# Replacements in a minibinder against a Streptomyces SMI1/KNR4 protein

The target is an SMI1/KNR4 family protein from Streptomyces. Its binding site spans several strands and their adjoining loops, mixing acidic, hydrophobic and glycine-rich surfaces.

Target sequence: MNDQTLPHDDYITAVADALDGYGITVADGGTSENDDLLDGWITFAPSSVNADAWPHGVILGWDQRNGWTLIEQGGGRNVDPLDPTAVCTFTSPQQVAFPVANALRGRMASGPSTNDGTWTWDPRPLEAAVAAWEKGES

Starting binder, 92 residues: SDEAVFDESMARVRRALRTLTRPGILIFHAQDDDGIPYFLVVKVFLVEVAPDGTLTWDVYEYSFKRQDPDDPGKWENVDDRAGQRVARVVAN

Here is the predicted structure of the unmutated complex.
């Protein structure tokens, strides 16, 4: 059994923390090696999710290939592949959290500008850590 | 076919369970031979740790969806097994 820290653990945690900053209560989350991908997932307290928009509940998913996606659970038919031009795979936790919070509340999701002049995020350390993992095999 | 996509995705679940140490969710982006996108979402529970370290997992289907080829924003539920155990996996 391998109990090592994965390179995206802190990133998924930072997104959950940013969601809390927008008033979204995170219920659970985790990371894994998912075959040849690193993935992460976040679930939400029902009180943070608009039941009319997501009547079956919703999961936020991430992996280094497909980016960020909201997936309605069970018998639900809604999937929101967050706009990749605004919510890039390795974008800042706040750039993920803002449109996610809006979508959970049943509003049209829109990301803040990625270049607002008062805030910066450098995706390169995360990108490098993920790339190193792929080369090293797990 | 829907069944082929499920079976291929389950093979990937079994591989992922070789390294997974905690209960969680696995999300699989998949497609059929025609390129139609699917999601398989499973929740996995660790139900036994054998004395030799072998792990036994229950795998529950959380969601299995196929994209509507005529409306990419819409998805169909492929089956009605959401919430059901779909496998028990022994991982070394």
């Amino acid at each position: 059994m391998n109990d090592q820290t994965l390179p995206h653990d802190d990133y998924i945690t930072a997104v959950a923390d940013a969601l809390d900053g927008y008033g979204i209560t995170v219920a659970d989350g985790g990371t894994s090696e998912n075959d040849d991908l690193l993935d992460g997932w976040i679930t939400f307290a029902p009180s943070s999710v608009n039941a009319d928009a997501w009547p079956h509940g919703v999961i936020l998913g991430w992996d280094q290939r497909n980016g960020w996606t909201l997936i309605e659970q069970g018998g639900g038919r809604n999937v929101d592949p967050l706009d990749p031009t605004a919510v890039c795979t390795f974008t800042s936790p706040q750039q993920v959290a803002f449109p996610v919070a809006n979508a959970l509340r049943g509003r049209m999701a829109s990301g803040p500008s990625t270049n607002d002049g008062t805030w910066t995020w450098d995706p390169r350390p995360l990108e490098a850590a993920v790339a190193a993992w792929e080369k090293g095999e797990s | 076919s829907d069944e082929a996509v499920f079976d291929e995705s389950m093979a990937r679940v079994r591989r992922a369970l070789r390294t997974l140490t905690r209960p969680g969710i696995l999300i699989f982006h998949a497609q059929d031979d025609d390129g139609i996108p699917y999601f398989l979402v499973v929740k996995v529970f660790l139900v036994e740790v054998a004395p030799d370290g072998t792990l036994t997992w229950d795998v529950y289907e959380y969601s299995f969806k196929r994209q509507d080829p005529d409306d990419p924003g819409k998805w169909e539920n492929v089956d009605d097994r959401a919430g059901q155990r779909v496998a028990r996996v022994v991982a070394n």

Initially, the binder's first helix presents R12 and R15 to target D35. Its four strands cover target W41, I59, I71 and V79 and hydrogen-bond to the target loop around G74.

All structures and binding changes here come from a model's assessment of each variant's interface, so they are computed rather than measured. Each trial modifies the template, meaning the best design so far.

## Trial 1: T19K/Y62L

Computed for T19K/Y62L: much tighter binding, so both replacements enter the template. In a binder loop, T19 only grazes target E33, whereas lysine forms salt bridges with target E33 and E137. On strand 3, leucine gives up tyrosine's packing against target I59 and Q73 but keeps the backbone hydrogen bond to G74. Either replacement could drive the gain.

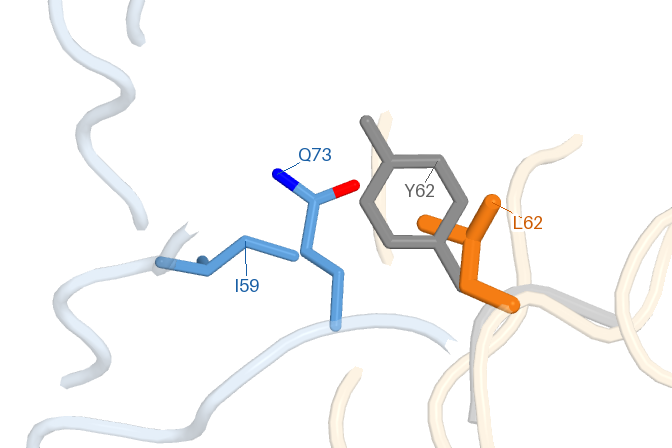
Y62L near target I59 and Q73, with the old side chain gray, the new one orange and target residues blue. These views use one predicted model apiece and draw its polar contacts as dashes; the text follows the consensus of the predictions, so the two can differ.

## Trial 2: F28I/H29Y

Consider F28I/H29Y, which is predicted to worsen binding greatly. In the template, these strand 1 residues rest against target N34 and N66, respectively. The variant cannot be placed reliably, so its contacts offer no explanation.

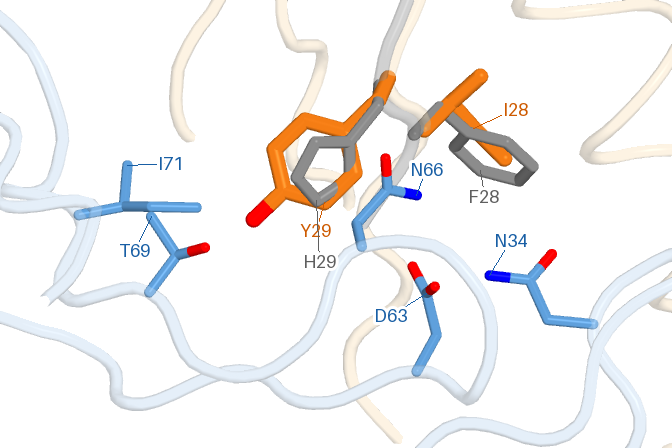
F28I/H29Y laid onto the template's pose, near target N34 and N66.

## Trial 3: K19R/I27D

The predicted outcome for K19R/I27D, against the template, is a large loss. Binder I27, on strand 1, touches target I71, and K19 pairs with target glutamates. Arginine keeps that charge, while aspartate may bury a new one at considerable cost, but the variant's pose is uncertain.

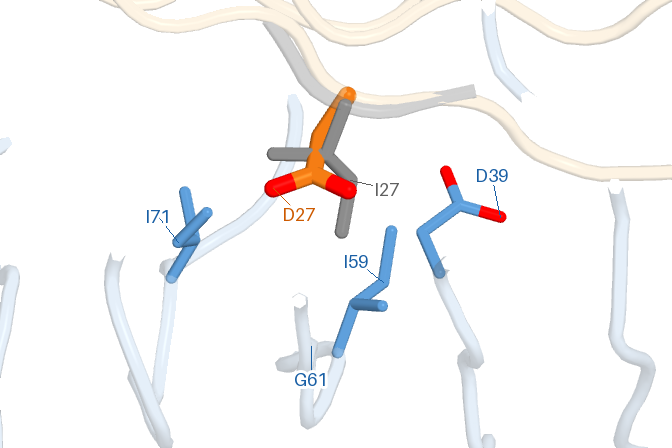
I27D laid onto the template's pose, near target I59 and I71.

## Trial 4: I27Q

Computed for I27Q: much weaker binding. Glutamine hydrogen-bonds to the backbone of target G40 but loses isoleucine's packing on target I71 and backbone bond to N34. Several contacts elsewhere also disappear, suggesting that a hydrophobic side chain here helps seat the sheet.

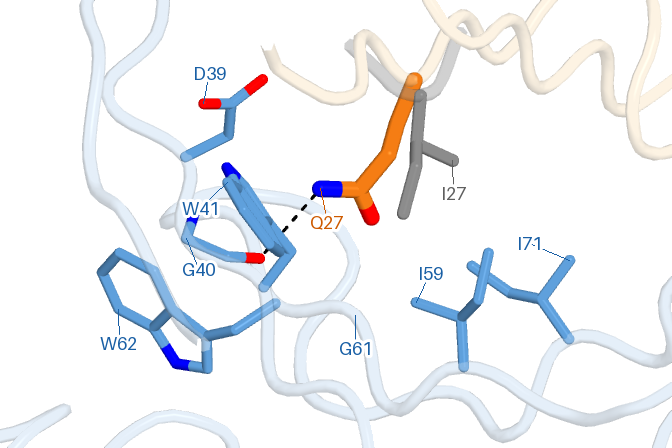
I27Q among target G40, W41, I59 and I71.

## Trial 5: K19R

Consider K19R alone, which is expected to weaken binding. Arginine retains the salt bridges to target E33 and E137, while binder S63 loses its hydrogen bond to target G74. The local contacts do not explain the loss, but equal charge apparently does not make the two interchangeable.

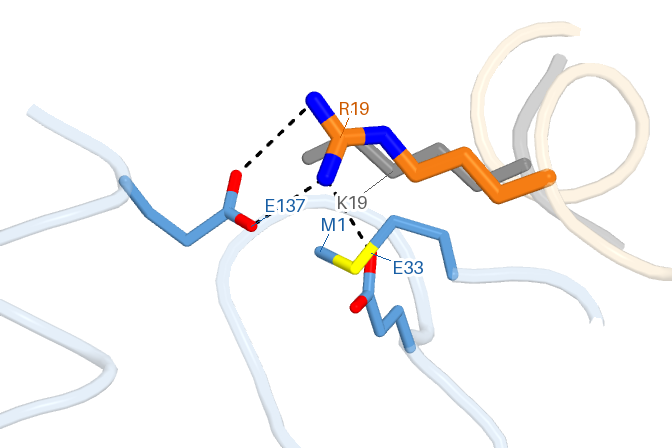
K19R beside target E33 and E137.

## Trial 6: R22K

The modelled outcome for R22K is essentially a wash, and the template keeps R22. This loop arginine only brushes target M1 and D3, and lysine finds no lasting partner, so little seems to be at stake in this pose.

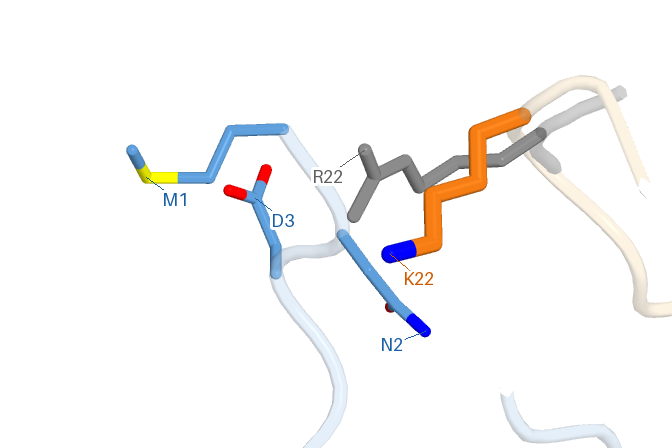
R22K near target M1, N2 and D3.

## Trial 7: H29F/L62M

Computed for H29F/L62M: much weaker binding. Phenylalanine still meets target N66, and methionine restores packing against target I59 and Q73, so the contacts give little warning. Histidine's polarity may matter, as trial 2 also allows, but neither trial isolates it.

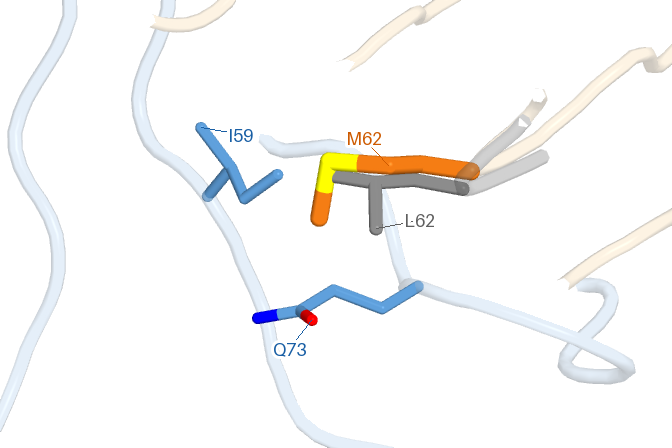
L62M beside target I59 and Q73.

## Trial 8: T21H/R22Y

Consider T21H/R22Y, which worsens predicted binding. Histidine, like threonine, hardly reaches the target, while tyrosine settles against target M1 and N2. Meanwhile binder I25 and I27 lose their packing on target I59 and I71. Engaging the target's N-terminus may come at the expense of the hydrophobic patch.

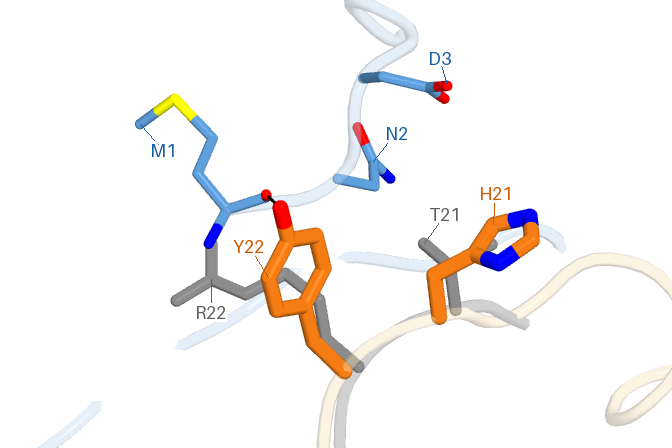
T21H/R22Y near target M1, N2 and D3.

## Trial 9: L62D

The predicted outcome for L62D is a gain, and D62 joins the template. Leucine offers only a backbone bond to target G74, whereas aspartate lies against target Q73 and hydrogen-bonds to the G74 backbone. Binder K43 also gains a bond to target Q73. A short polar side chain plausibly suits this loop's accessible backbone.

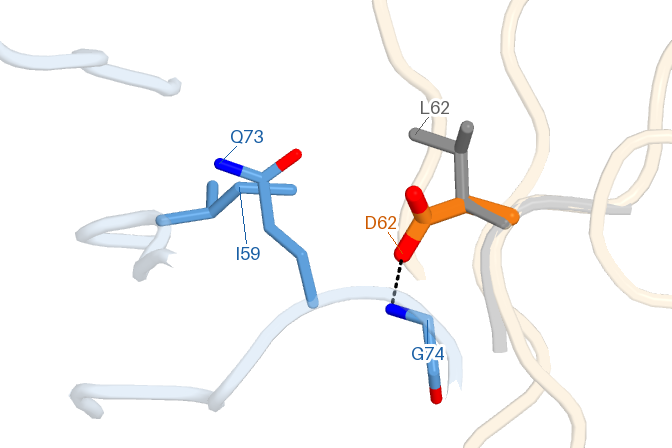
L62D beside target Q73 and G74.

## Trial 10: R15F/F39N

Computed for R15F/F39N: weaker binding. On helix 1, phenylalanine forfeits the salt bridge to target D35. On strand 2, asparagine scarcely reaches target I71, where F39 covers both I71 and V79. Each replacement removes a chemically matched contact, so either could be responsible.

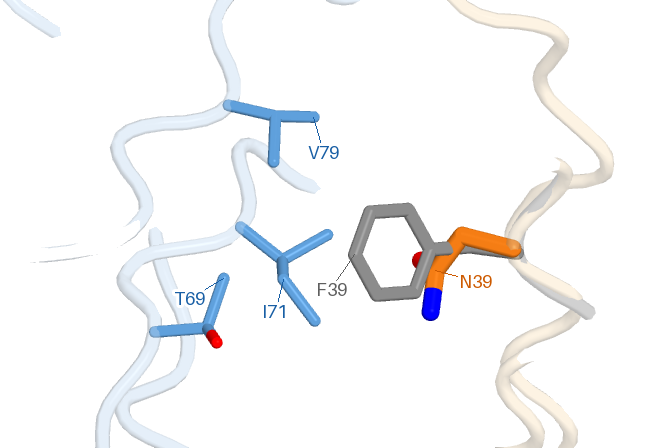
F39N near target T69, I71 and V79.

## Trial 11: L20T/T21V

Consider L20T/T21V, which is predicted to improve binding and is carried forward. In the binder loop, L20 merely skims target S32, but T20 contacts target L6 and hydrogen-bonds to E33 through both backbone and side chain. Position 21 shifts from grazing target D3 to packing on S32.

The loop appears to reseat: binder K19 exchanges its salt bridge with target E33 for contacts with D35. The two replacements' contributions cannot be separated.

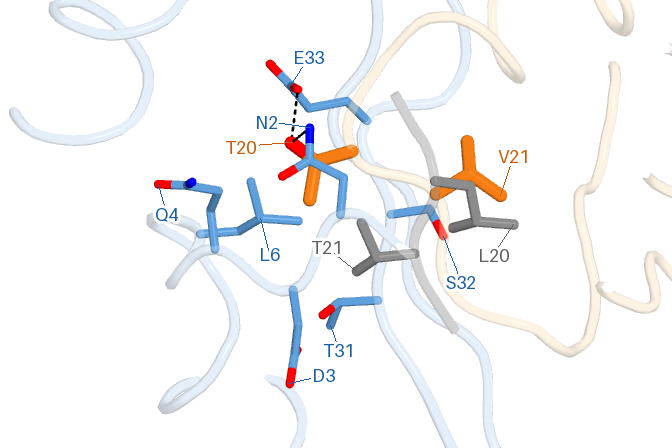
L20T/T21V near target L6, S32 and E33.

## Trial 12: R15K

The modelled outcome for R15K, against the new template, is a loss. Lysine forms salt bridges with target D35 and D36 but lacks arginine's packing on D35, and binder K19, V21 and I27 shed contacts. Arginine's broad, flat end may matter beyond its charge.

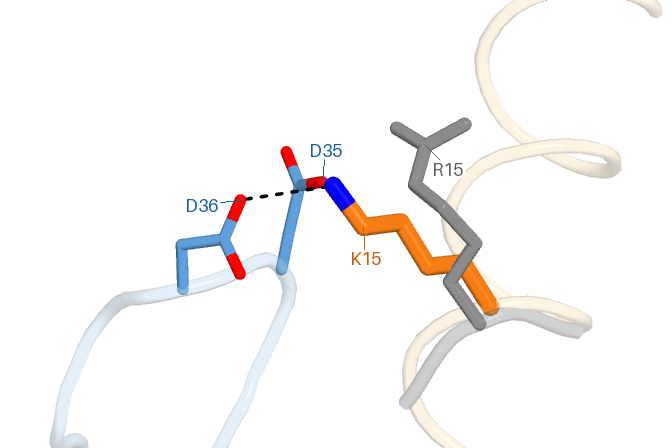
R15K beside target D35 and D36.

## Trial 13: K19M

Computed for K19M: roughly unaltered binding, so K19 stays. Methionine preserves the packing against target E33 and D35 without the salt bridge to E137 or the hydrogen bond to D35. In this template, a slender, flexible chain seems more important than charge.

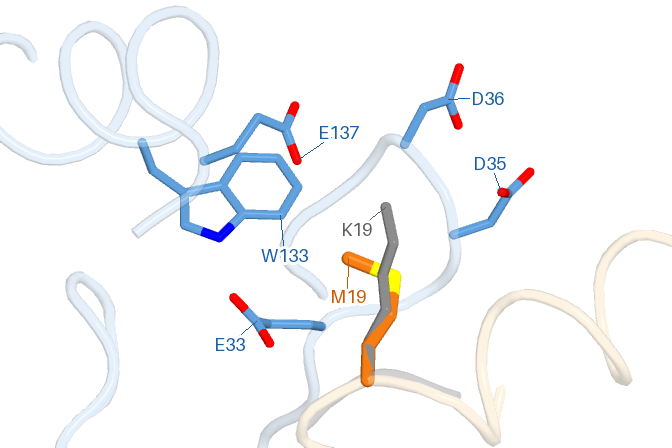
K19M near target E33, D35 and E137.

## Trial 14: K19F/I25V

Consider K19F/I25V, which is expected to weaken binding sharply. Phenylalanine holds none of lysine's contacts, and neighbouring T20 loses its backbone bonds to target E33. On strand 1, the shorter valine still touches target W41 but loses the backbone bond there and the packing on I59. Loop and sheet may both contribute.

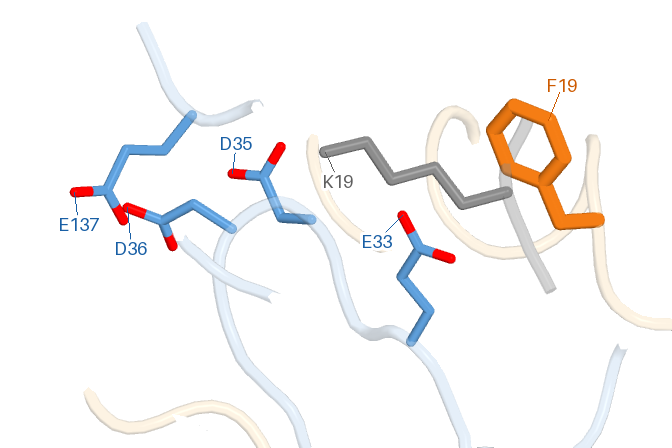
K19F near target E33, D35 and E137.

## Trial 15: R22I/N77L

The predicted outcome for R22I/N77L is a large loss. Unlike in trial 6, the template's R22 now forms salt bridges with target D3 and D9 and hydrogen bonds with Q4, T31 and S32. Binder N77, on strand 4, bonds to the backbone of target G75. Hydrophobic side chains cannot supply such polar bonds, a plausible cause, though the variant has no dependable pose.

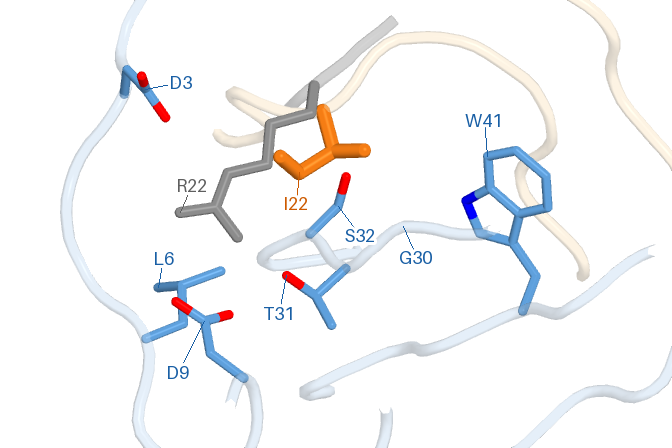
R22I laid onto the template's pose, near target D3, D9 and T31.

## Trial 16: A16Y

Computed for A16Y: much weaker binding. Alanine on helix 1 fits against target N34 and D35. Tyrosine instead spreads across target S32, E33 and N34, while binder R15 and K19 lose contacts. The ring probably crowds its neighbours out of position.

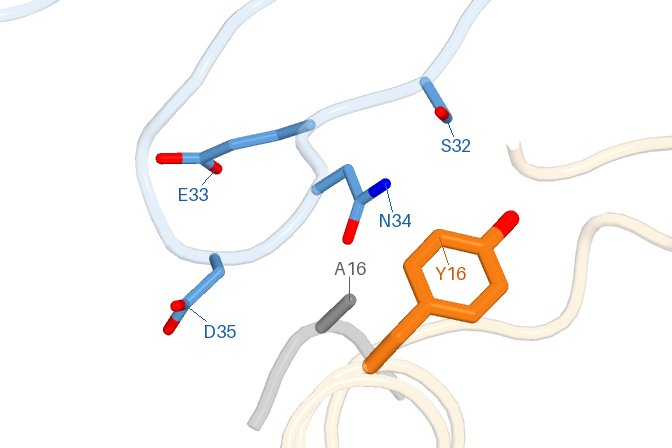
A16Y beside target S32, E33, N34 and D35.

## The resulting design

The best variant comes from trial 11. It carries T19K/L20T/T21V/Y62D relative to the start, with much tighter predicted binding and a confidently modelled interface.

Final sequence: SDEAVFDESMARVRRALRKTVRPGILIFHAQDDDGIPYFLVVKVFLVEVAPDGTLTWDVYEDSFKRQDPDDPGKWENVDDRAGQRVARVVAN

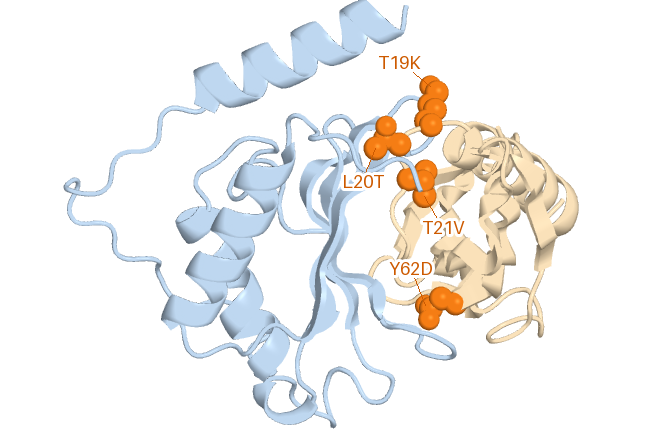
The final complex, with the target pale blue, the binder pale orange and side chains differing from the start as orange spheres.

## What this target wants from a binder

Along the target's acidic E33–D36 stretch, the predictions favor arginine at binder position 15, a small residue at 16, and lysine or methionine at 19. They also favor T20 and V21 together, in a loop whose R22 reaches target D3 and D9.

Over target W41, I59, I71 and V79, they favor hydrophobic side chains: binder I27 most clearly, with I25 and F39 supported only by paired replacements. At the target's glycine-rich loop, they favor aspartate over leucine at binder position 62, alongside binder K65 and N77 bonding to the target backbone.

The predictions argue against polarity at 27, bulk at 16, and the seemingly conservative R15K and K19R. Larger aromatics at 29 and hydrophobic replacements at 22 and 77 also look unfavorable, although none is tested alone.